An Antibody Fv Against a Burkholderiales N-Acetyltransferase

The target is an N-acetyltransferase from Burkholderiales, one of a large family of enzymes that move an acetyl group from acetyl-CoA onto an amine. The chain shown may be one domain of it. The binder is an antibody Fv, a VH paired with a VL. Every structure and every verdict here is computed; nobody has measured binding.

The site poses a mixed chemical problem. It is built mostly from strands and loops, and greasy or aromatic residues (Phe41, Trp48, Val49, Phe83) sit among charged ones of both signs (Arg29, Glu32, Asp45, Arg54, Arg78). A binder has to cover the greasy parts without burying a charge that lacks a partner. The exposed strands and loops also offer backbone groups for hydrogen bonds.

Target sequence: MNEHKAQDRIVHEASPTHGVFFIEREGTRVAELTYQRGPKFATIDHTWVDDAMRGTGAGRRLVDAAVAWARTEQVKLRPVCSFARAVLQRVPEYSDVL

Starting design: VH: QVQLVQSGAEVKKPGSSVKVSCKASGGSIFDLPISWVRQAPGQGLEWMGWILALNEGTNYAQKFQGRVIITADESSNTAYMELNSLKSEDTAVYYCAKFLYDDETPKRFSGFTGLDIWGQGTMVTVSS VL: DIVLTQTPLSLPVSLGDQASISCRSSQSLKRSYFPLSLHWYLQKPGQSPKLLIYKVSKRFSGVPDRFSGSGSGTDFTLKISRVEAEDLGVYFCSQLTLSFETTFGAGTKLELK

Computed backbone of the complex, before any changes:
Amino acid sequence: MNEHKAQDRIVHEASPTHGVFFIEREGTRVAELTYQRGPKFATIDHTWVDDAMRGTGAGRRLVDAAVAWARTEQVKLRPVCSFARAVLQRVPEYSDVL
Amino acid sequence: QVQLVQSGAEVKKPGSSVKVSCKASGGSIFDLPISWVRQAPGQGLEWMGWILALNEGTNYAQKFQGRVIITADESSNTAYMELNSLKSEDTAVYYCAKFLYDDETPKRFSGFTGLDIWGQGTMVTVSS
Amino acid sequence: DIVLTQTPLSLPVSLGDQASISCRSSQSLKRSYFPLSLHWYLQKPGQSPKLLIYKVSKRFSGVPDRFSGSGSGTDFTLKISRVEAEDLGVYFCSQLTLSFETTFGAGTKLELK
């Protein structure tokens, strides 16, 4: 991964009931995705991408991180967010977390 | 046009419990987060907790942890808030409310925001 | 925990006045979601609260354009350009966390002089 991608590292802060994946630049949050978690499902309820991050693929990368997490935790994703829903529906590789 | 209709007023003695119902129409409560908020006479609004039945998830305000139980019944489309070990300071109007979901495509913001639909409130009076 | 401090607690007005209500968060925010999680409600006597402004500045459906919200960081303001009789009541700000925990300000009573 080149130096440019390292600046956009995704951080995951999790609890048993909810979590957030986010990107910071210079101590300022610039993108995030949140979920509410139950035993079998996690509902993706919120996404946000700052204007400065438009066109960078930040939203897609946050969904990708949530999918990787869901696989590890053996939970299914239920997106309320239309963006996350579109990514999950259009990427065949992700059908295992639906 | 979702509507939330709550059960009627109750008079309770200290040490007892109350269970307030909140029936939804015009939409299912299964995938809607339902929040419970109370207001003592002449006082402000106090959040008690919420439920999302889809995830079997609840979250309670620290002040009510251990005394409040929030449940939902999909078949009757009804949420419930039960408050145990009642004290006189629990005298209040109890509201249920649902969150507004704002989805600003394509990627700027998508999330639950304010409480856009409120039940009519249920007065619970705790007196000896 | 976040504490929301509203000022003033009571705001006497004449009809037609401009009114301004402040909501200050105890926590300085660096996350963009928190500024967008600030909402305003109006509670008229004997009624349930009604959503007025959400995400700092967006008017809820049916809310007249004389209402506007602004702010960022820790300081937020609700303005009414020309107070009408139906605007009287108690205004609450609220903040919603990422786990849907809600904090309310203590309220500002908008009342006739």

Residues are numbered sequentially along each chain, not by an antibody scheme. In the starting model, the third heavy-chain loop, CDR-H3, lies across Asp45 to Val49 and Val80 to Ser82. CDR-H2 covers Gln36, Thr43 and Arg78, and the light chain reaches His18, Val20, Glu32 and Thr34. Each mutant below is compared with the incumbent, the best design up to that point.

1. The first mutant carries VL Tyr33→Arg, in CDR-L1. In the incumbent, Tyr33 rests against the target's Glu32 and His46. The mutant ranks far lower, and the incumbent stays. The model does not settle on a trustworthy placement for Arg33, so its new contacts are unknown. One plausible reason is that arginine has no aromatic ring to replace the one lying against His46.

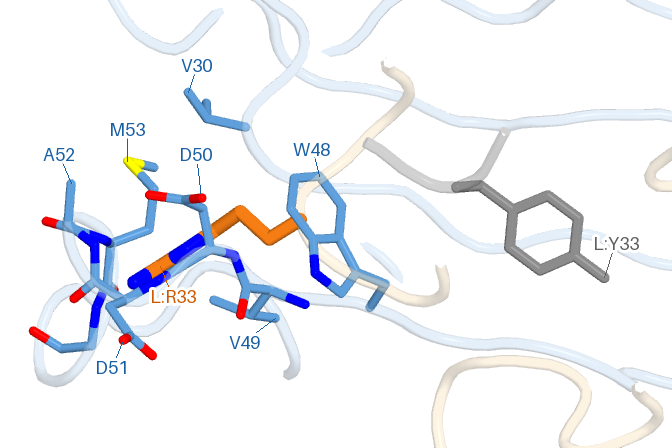
VL Tyr33→Arg laid onto the earlier design's pose, with the old side chain gray, the new one orange and target residues including Trp48, Asp51 and Arg54 blue. Dashes in these pictures mark polar contacts in a single prediction; the discussion ignores those that don't recur across predictions.

2. The next mutant combines VL Arg31→Ser + VL Tyr33→Lys, both in CDR-L1. Arg31 has only a marginal contact with the target's Arg29, while Tyr33 again covers Glu32 and His46. By the score this mutant is inferior, and the incumbent is kept. Neither Ser31 nor Lys33 holds a lasting contact with the target, and VH Ser110 loses its packing on Cys81. As with arginine, the missing aromatic ring at position 33 may matter, but the two mutations are not separated.

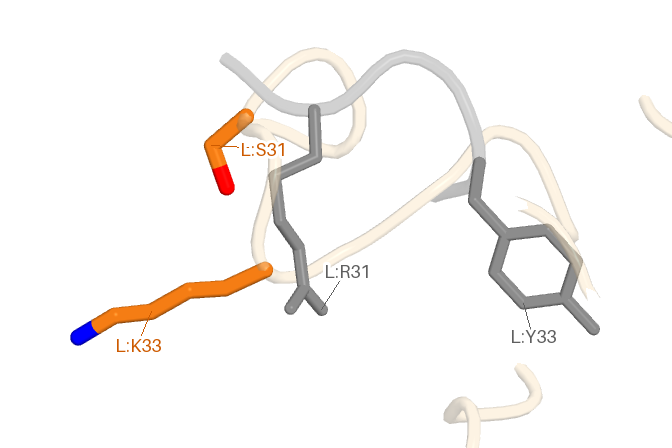
VL Tyr33→Lys and VL Arg31→Ser, with the old binder laid onto the new pose and no target residue close enough to be drawn.

3. Attention moves to the heavy chain with VH Asn55→Tyr + VH Gly111→Arg. Asn55, in CDR-H2, uses its side chain to hydrogen-bond the backbone of Gln36 and also Thr43. Gly111, in CDR-H3, only grazes Asp45 and His46. The double mutant is predicted to bind far worse, so neither mutation is carried forward. No reliable pose emerges to show what replaces the old contacts. Both new side chains are much larger than the ones they replace, so crowding is a reasonable suspicion.

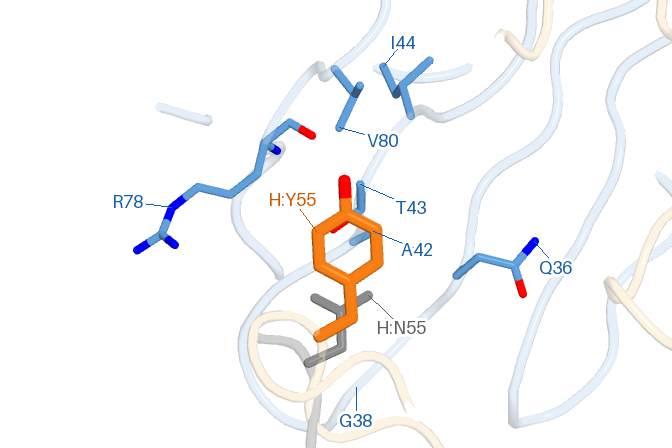
VH Asn55→Tyr laid onto the earlier design's pose, near target residues Gln36, Thr43 and Arg78.

4. This mutant has three mutations: VH Tyr101→Arg + VH Gly111→His + VL Lys30→Tyr. Tyr101, in CDR-H3, hydrogen-bonds the backbone of Asp45 and Cys81 through its side chain and packs against Asp45, Val80 and Cys81. Gly111 lightly touches Asp45 and His46, and Lys30 in CDR-L1 has no steady contact. The modelled interaction gets far weaker, and the incumbent is unchanged. The new side chains cannot be placed with confidence. Losing the tyrosine ring from a well-used spot is a likely contributor, though the trial cannot isolate it.

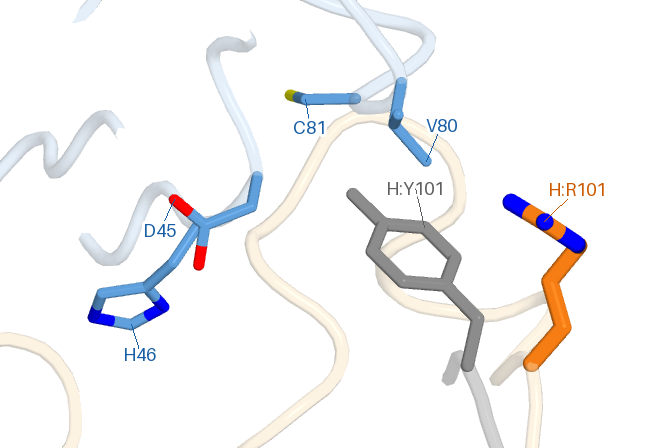
VH Tyr101→Arg laid onto the earlier design's pose, near target residues Asp45, His46, Val80 and Cys81.

5. Here VH Asn55→Pro + VH Lys107→His are tried together. Asn55 still supplies the side-chain hydrogen bonds to Thr43 and the Gln36 backbone, and Lys107 in CDR-H3 lies along Phe83. The result ranks far lower than the incumbent, which remains in place. The prediction is too uncertain to give new contacts. Proline's side chain cannot hydrogen-bond, which may explain part of the drop; the share due to His107 is unknown.

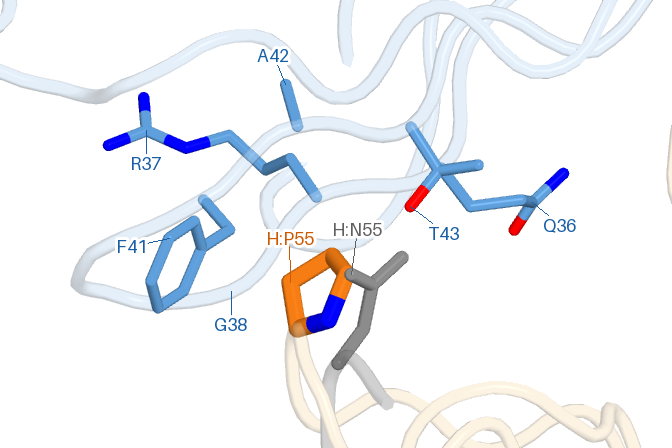
VH Asn55→Pro near target residues Gln36, Phe41 and Thr43.

6. Another triple follows: VH Phe109→Leu + VH Gly111→Ala + VL Ser32→Met. Phe109, in CDR-H3, packs on His46 and Trp48; Gly111 sits loosely by Asp45 and His46; Ser32, in CDR-L1, rests on Trp48. By the score the mutant is far inferior, and none of the three is kept. Its pose is not dependable. Leucine is greasy but not aromatic, so it may be a poorer partner for His46 and Trp48, although any of the three could be responsible.

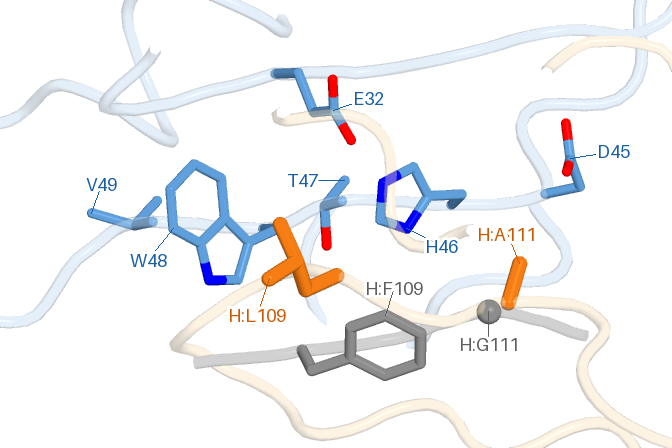
VH Phe109→Leu and VH Gly111→Ala laid onto the earlier design's pose, near target residues His46 and Trp48.

7. VH Asn55→Ile is now made alone, which makes it easier to read. Asn55 has the same two side-chain hydrogen bonds, to Thr43 and to the backbone of Gln36. The mutant is predicted to bind worse, and Asn55 remains in the incumbent. The new contacts are not resolved with confidence. Isoleucine cannot form those hydrogen bonds, and in this setting its greasy surface apparently does not make up for them.

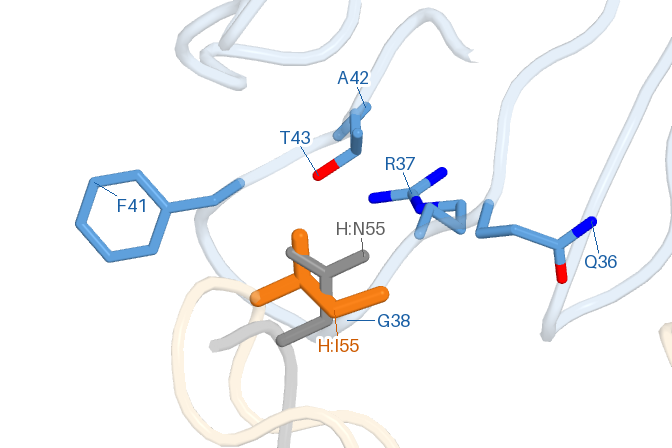
VH Asn55→Ile near target residues Gln36, Phe41, Ala42 and Thr43.

8. VH Leu52→Lys + VH Ser110→Asn touches two heavy-chain loops. Leu52, in CDR-H2, packs on Thr43. Ser110, in CDR-H3, forms hydrogen bonds from its own backbone to His46 and Thr47 and packs on Cys81. The modelled interaction becomes far weaker, and both original residues stay. No believable arrangement is available for the new side chains. Lys52 places a charge where a greasy side chain sat, a probable cost, but Asn110 may contribute too.

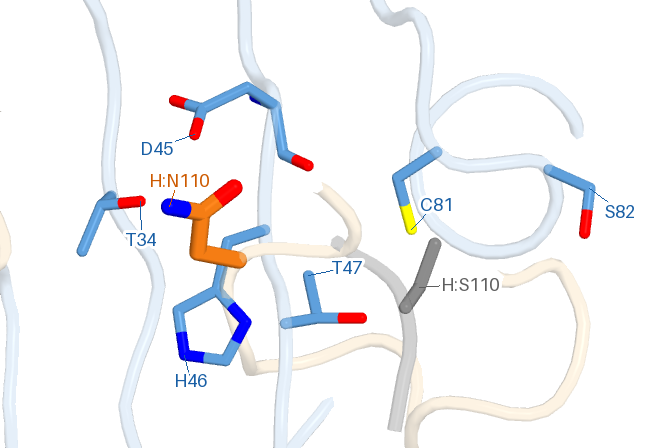
VH Ser110→Asn laid onto the earlier design's pose, near target residues His46, Thr47 and Cys81.

9. VH Gly111→Ser + VL Ser99→Leu pairs a small change with a larger one. Gly111 makes its slight contact with Asp45 and His46, and Ser99, in CDR-L3, packs on His18. The pair ranks far lower, leaving the incumbent as it was. The model gives no firm position for either new residue. Both replacements are larger than the originals, so crowding is possible, but the contacts cannot confirm it.

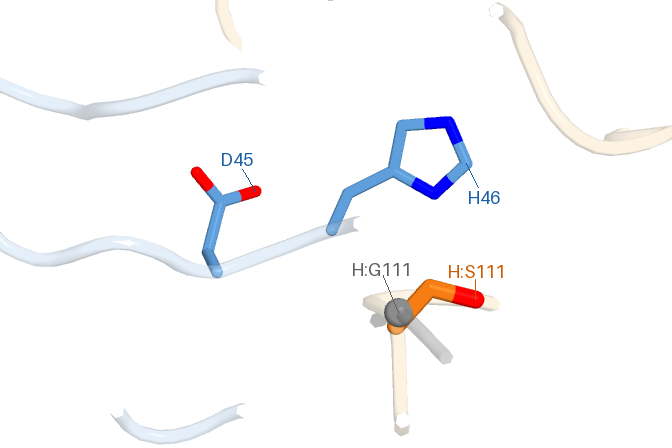
VH Gly111→Ser laid onto the earlier design's pose, near target residues Asp45 and His46.

10. VH Arg108→Gly removes a whole side chain from CDR-H3. Arg108 forms a salt bridge with Asp51, packs on Arg54 despite the like charge, and shares a backbone-to-backbone hydrogen bond with Val49. Without it the mutant is inferior by the score, and Arg108 is retained. Gly108 makes a backbone hydrogen bond to Glu32, but Phe109 loses its packing on His46 and Trp48, and Ser110 loses its hydrogen bond to His46. Glycine has no side chain to replace the lost contacts, which probably explains the decline.

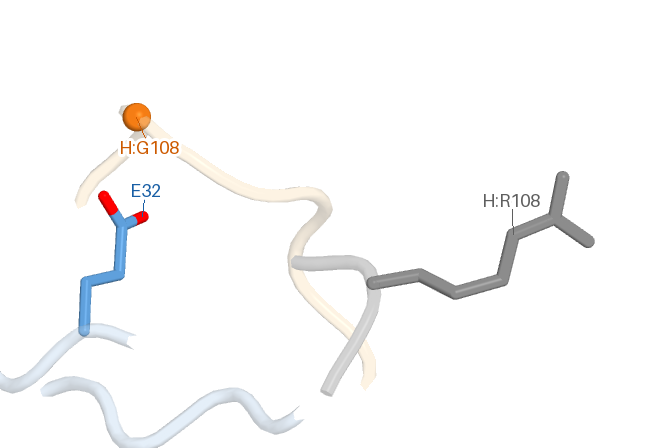
VH Arg108→Gly, with the old binder laid onto the new pose, near target residue Glu32.

11. Three mutations arrive at once: VH Asn55→Ile + VH Arg108→Tyr + VL Tyr33→Arg. The old residues are familiar: Asn55 hydrogen-bonds at Gln36 and Thr43, Arg108 pairs with Asp51, and Tyr33 covers Glu32 and His46. This combination is superior by the score and becomes the new incumbent, with all three mutations carried forward. The pose shifts. Ile55 now packs across Gln36, Arg37, Phe41, Ala42 and Thr43; Tyr108 packs on Arg29; Arg33 forms a salt bridge with Glu13. Ile55 and Arg33 each rank lower when made alone, so their value seems to depend on the company they keep. Tyr108 is not tested alone, and no single mutation can claim the gain.

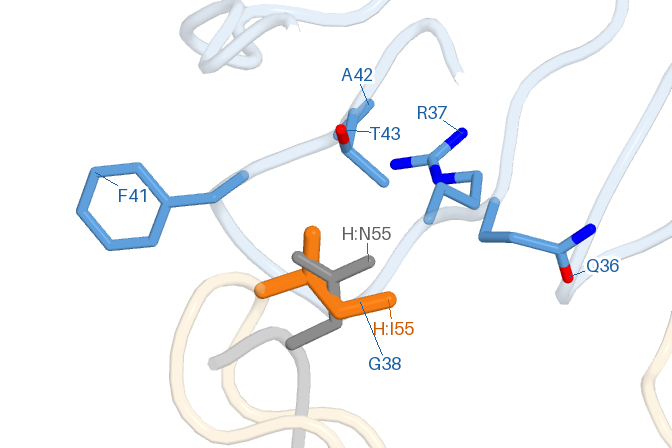
VH Asn55→Ile near target residues Gln36, Arg37, Phe41, Ala42 and Thr43.

12. On this new background comes VH Pro106→Asp + VL Phe100→Leu. Pro106, in CDR-H3, brushes His46 and Trp48, and Phe100, in CDR-L3, packs on Gln36. The mutant is predicted to bind better, so both mutations join the incumbent. Asp106 gains a backbone hydrogen bond to His46, while Leu100 keeps the packing on Gln36. Nearby, Asp103 now packs on Ser82 and Thr105 on Trp48. These added contacts fit the gain, but they do not show which mutation matters more.

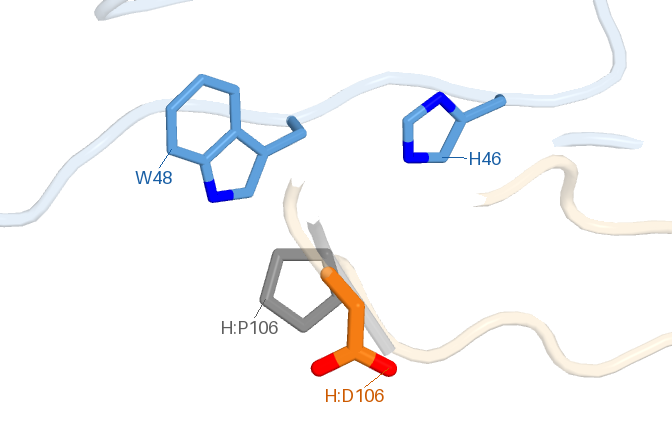
VH Pro106→Asp near target residues His46 and Trp48.

13. VH Ile55→Tyr returns to CDR-H2. Ile55 lies against a run of target residues: Gln36, Arg37, Gly38, Phe41, Ala42 and Thr43. With tyrosine there, the modelled interaction is far weaker, and Ile55 stays. The pose shifts again; Tyr55 reaches only Phe41, Thr43 and Arg78, and the backbone hydrogen bonds from Leu54 to Arg78 and from Asp106 to His46 disappear. The bulkier, more polar tyrosine probably suits this patch less well than compact isoleucine.

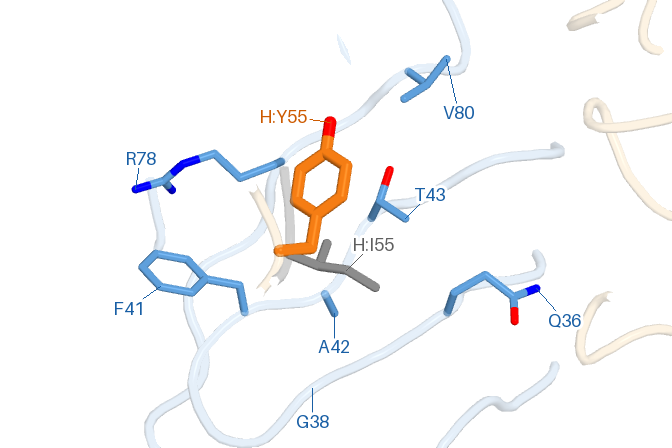
VH Ile55→Tyr near target residues Gln36, Phe41, Thr43 and Arg78.

14. The next pair is VH Tyr101→Asp + VL Pro35→His. Tyr101 still hydrogen-bonds the backbone of Asp45 and Cys81 and packs on Asp45 and Val80; Pro35, in CDR-L1, barely meets Glu32. The mutant ranks lower, and the incumbent keeps both original residues. Asp101 finds no steady contact. His35 does pack on Trp48, and Tyr108 gains contacts with Val49 and Arg54, yet these do not rescue the score. Loss of the large tyrosine side chain is the likelier cause, as the earlier Arg101 mutant also suggests.

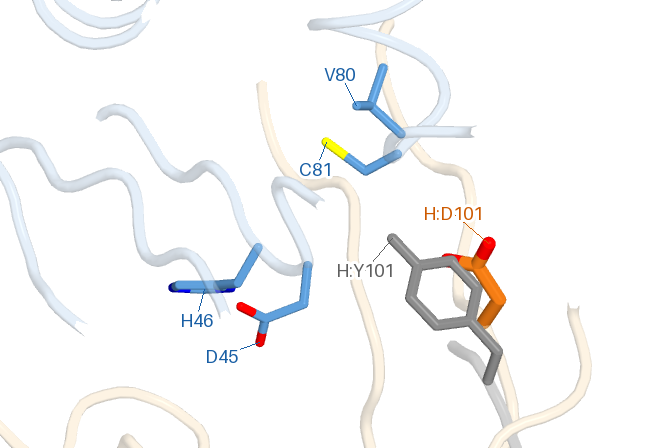
VH Tyr101→Asp near target residues Asp45, His46, Val80 and Cys81.

15. Finally, VH Lys107→Gly strips another side chain from CDR-H3. In the current pose Lys107 hydrogen-bonds the backbone of Arg29 and packs on Arg29 and Trp48. The glycine mutant is superior by the score and takes over as the incumbent. Gly107 itself only skims Thr47, Val49 and Phe83. Around it the pose shifts: Trp50 packs on Gln36, and Tyr108 gains a backbone-to-backbone hydrogen bond with Val49 and packs on Arg54. Some contacts go, including the Asp106 backbone hydrogen bond to His46. Removing a positive charge from beside Arg29 may help.

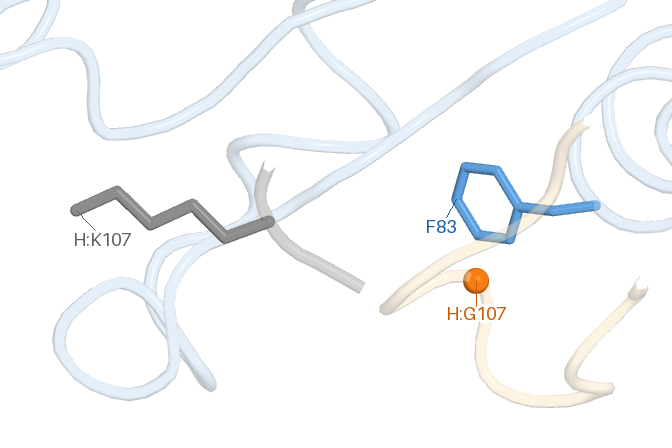
VH Lys107→Gly, with the old binder laid onto the new pose, near target residue Phe83.

This last mutant is the overall best, and it ranks far higher than the starting design. It differs from the start by VH Asn55→Ile + VH Pro106→Asp + VH Lys107→Gly + VH Arg108→Tyr + VL Tyr33→Arg + VL Phe100→Leu.

Final design: VH: QVQLVQSGAEVKKPGSSVKVSCKASGGSIFDLPISWVRQAPGQGLEWMGWILALIEGTNYAQKFQGRVIITADESSNTAYMELNSLKSEDTAVYYCAKFLYDDETDGYFSGFTGLDIWGQGTMVTVSS VL: DIVLTQTPLSLPVSLGDQASISCRSSQSLKRSRFPLSLHWYLQKPGQSPKLLIYKVSKRFSGVPDRFSGSGSGTDFTLKISRVEAEDLGVYFCSQLTLSLETTFGAGTKLELK

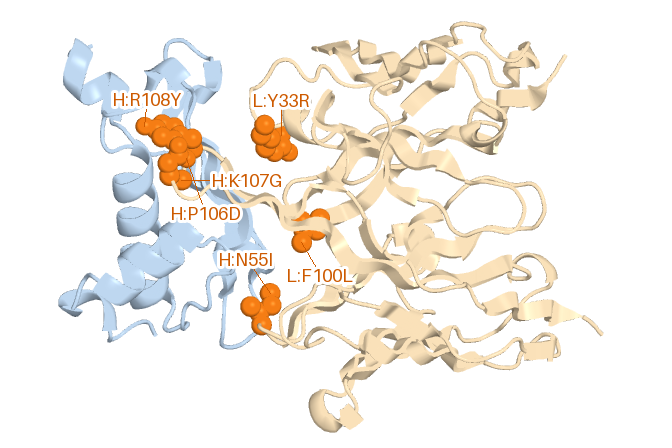
The whole final complex, with the target pale blue, the binder pale orange and the side chains that differ from the start shown as orange spheres.

What does this target want from a binder? The predictions favor a VH that carries most of the interface. At position 55 they favor a compact, greasy side chain over Gln36 to Thr43, but only in the later background; isoleucine falls short on the starting one, and both tyrosine mutants fare badly. At 101 they favor keeping tyrosine, since the mutants with arginine and aspartate there both rank lower, though each has other mutations too. Phe109 packs on His46 and Trp48, and Ser110 bonds to His46 and Thr47; the mutants that alter them do poorly, again in mixed company.

At 108 a side chain that can reach Val49 and Arg54 looks useful: glycine costs the starting design, while tyrosine belongs to a successful combination. At 107 the reverse holds, and glycine is favored over lysine in the later background. Gly111 is best left alone, because all four mutants that enlarge it rank far lower, though never with that mutation by itself.

The VL plays a supporting part. Leu98 packs on Val20 and Thr34, Ser99 on His18 and Leu100 on Gln36, so small or greasy side chains fit there. In the final model Arg31 forms a salt bridge with Glu24, which favors a positive charge at that point. Arg33 lies against Glu32, but it helps only alongside other mutations. The things to avoid are added bulk at tight spots, a charge in place of a greasy contact, and the assumption that a mutation keeps its value when the pose moves.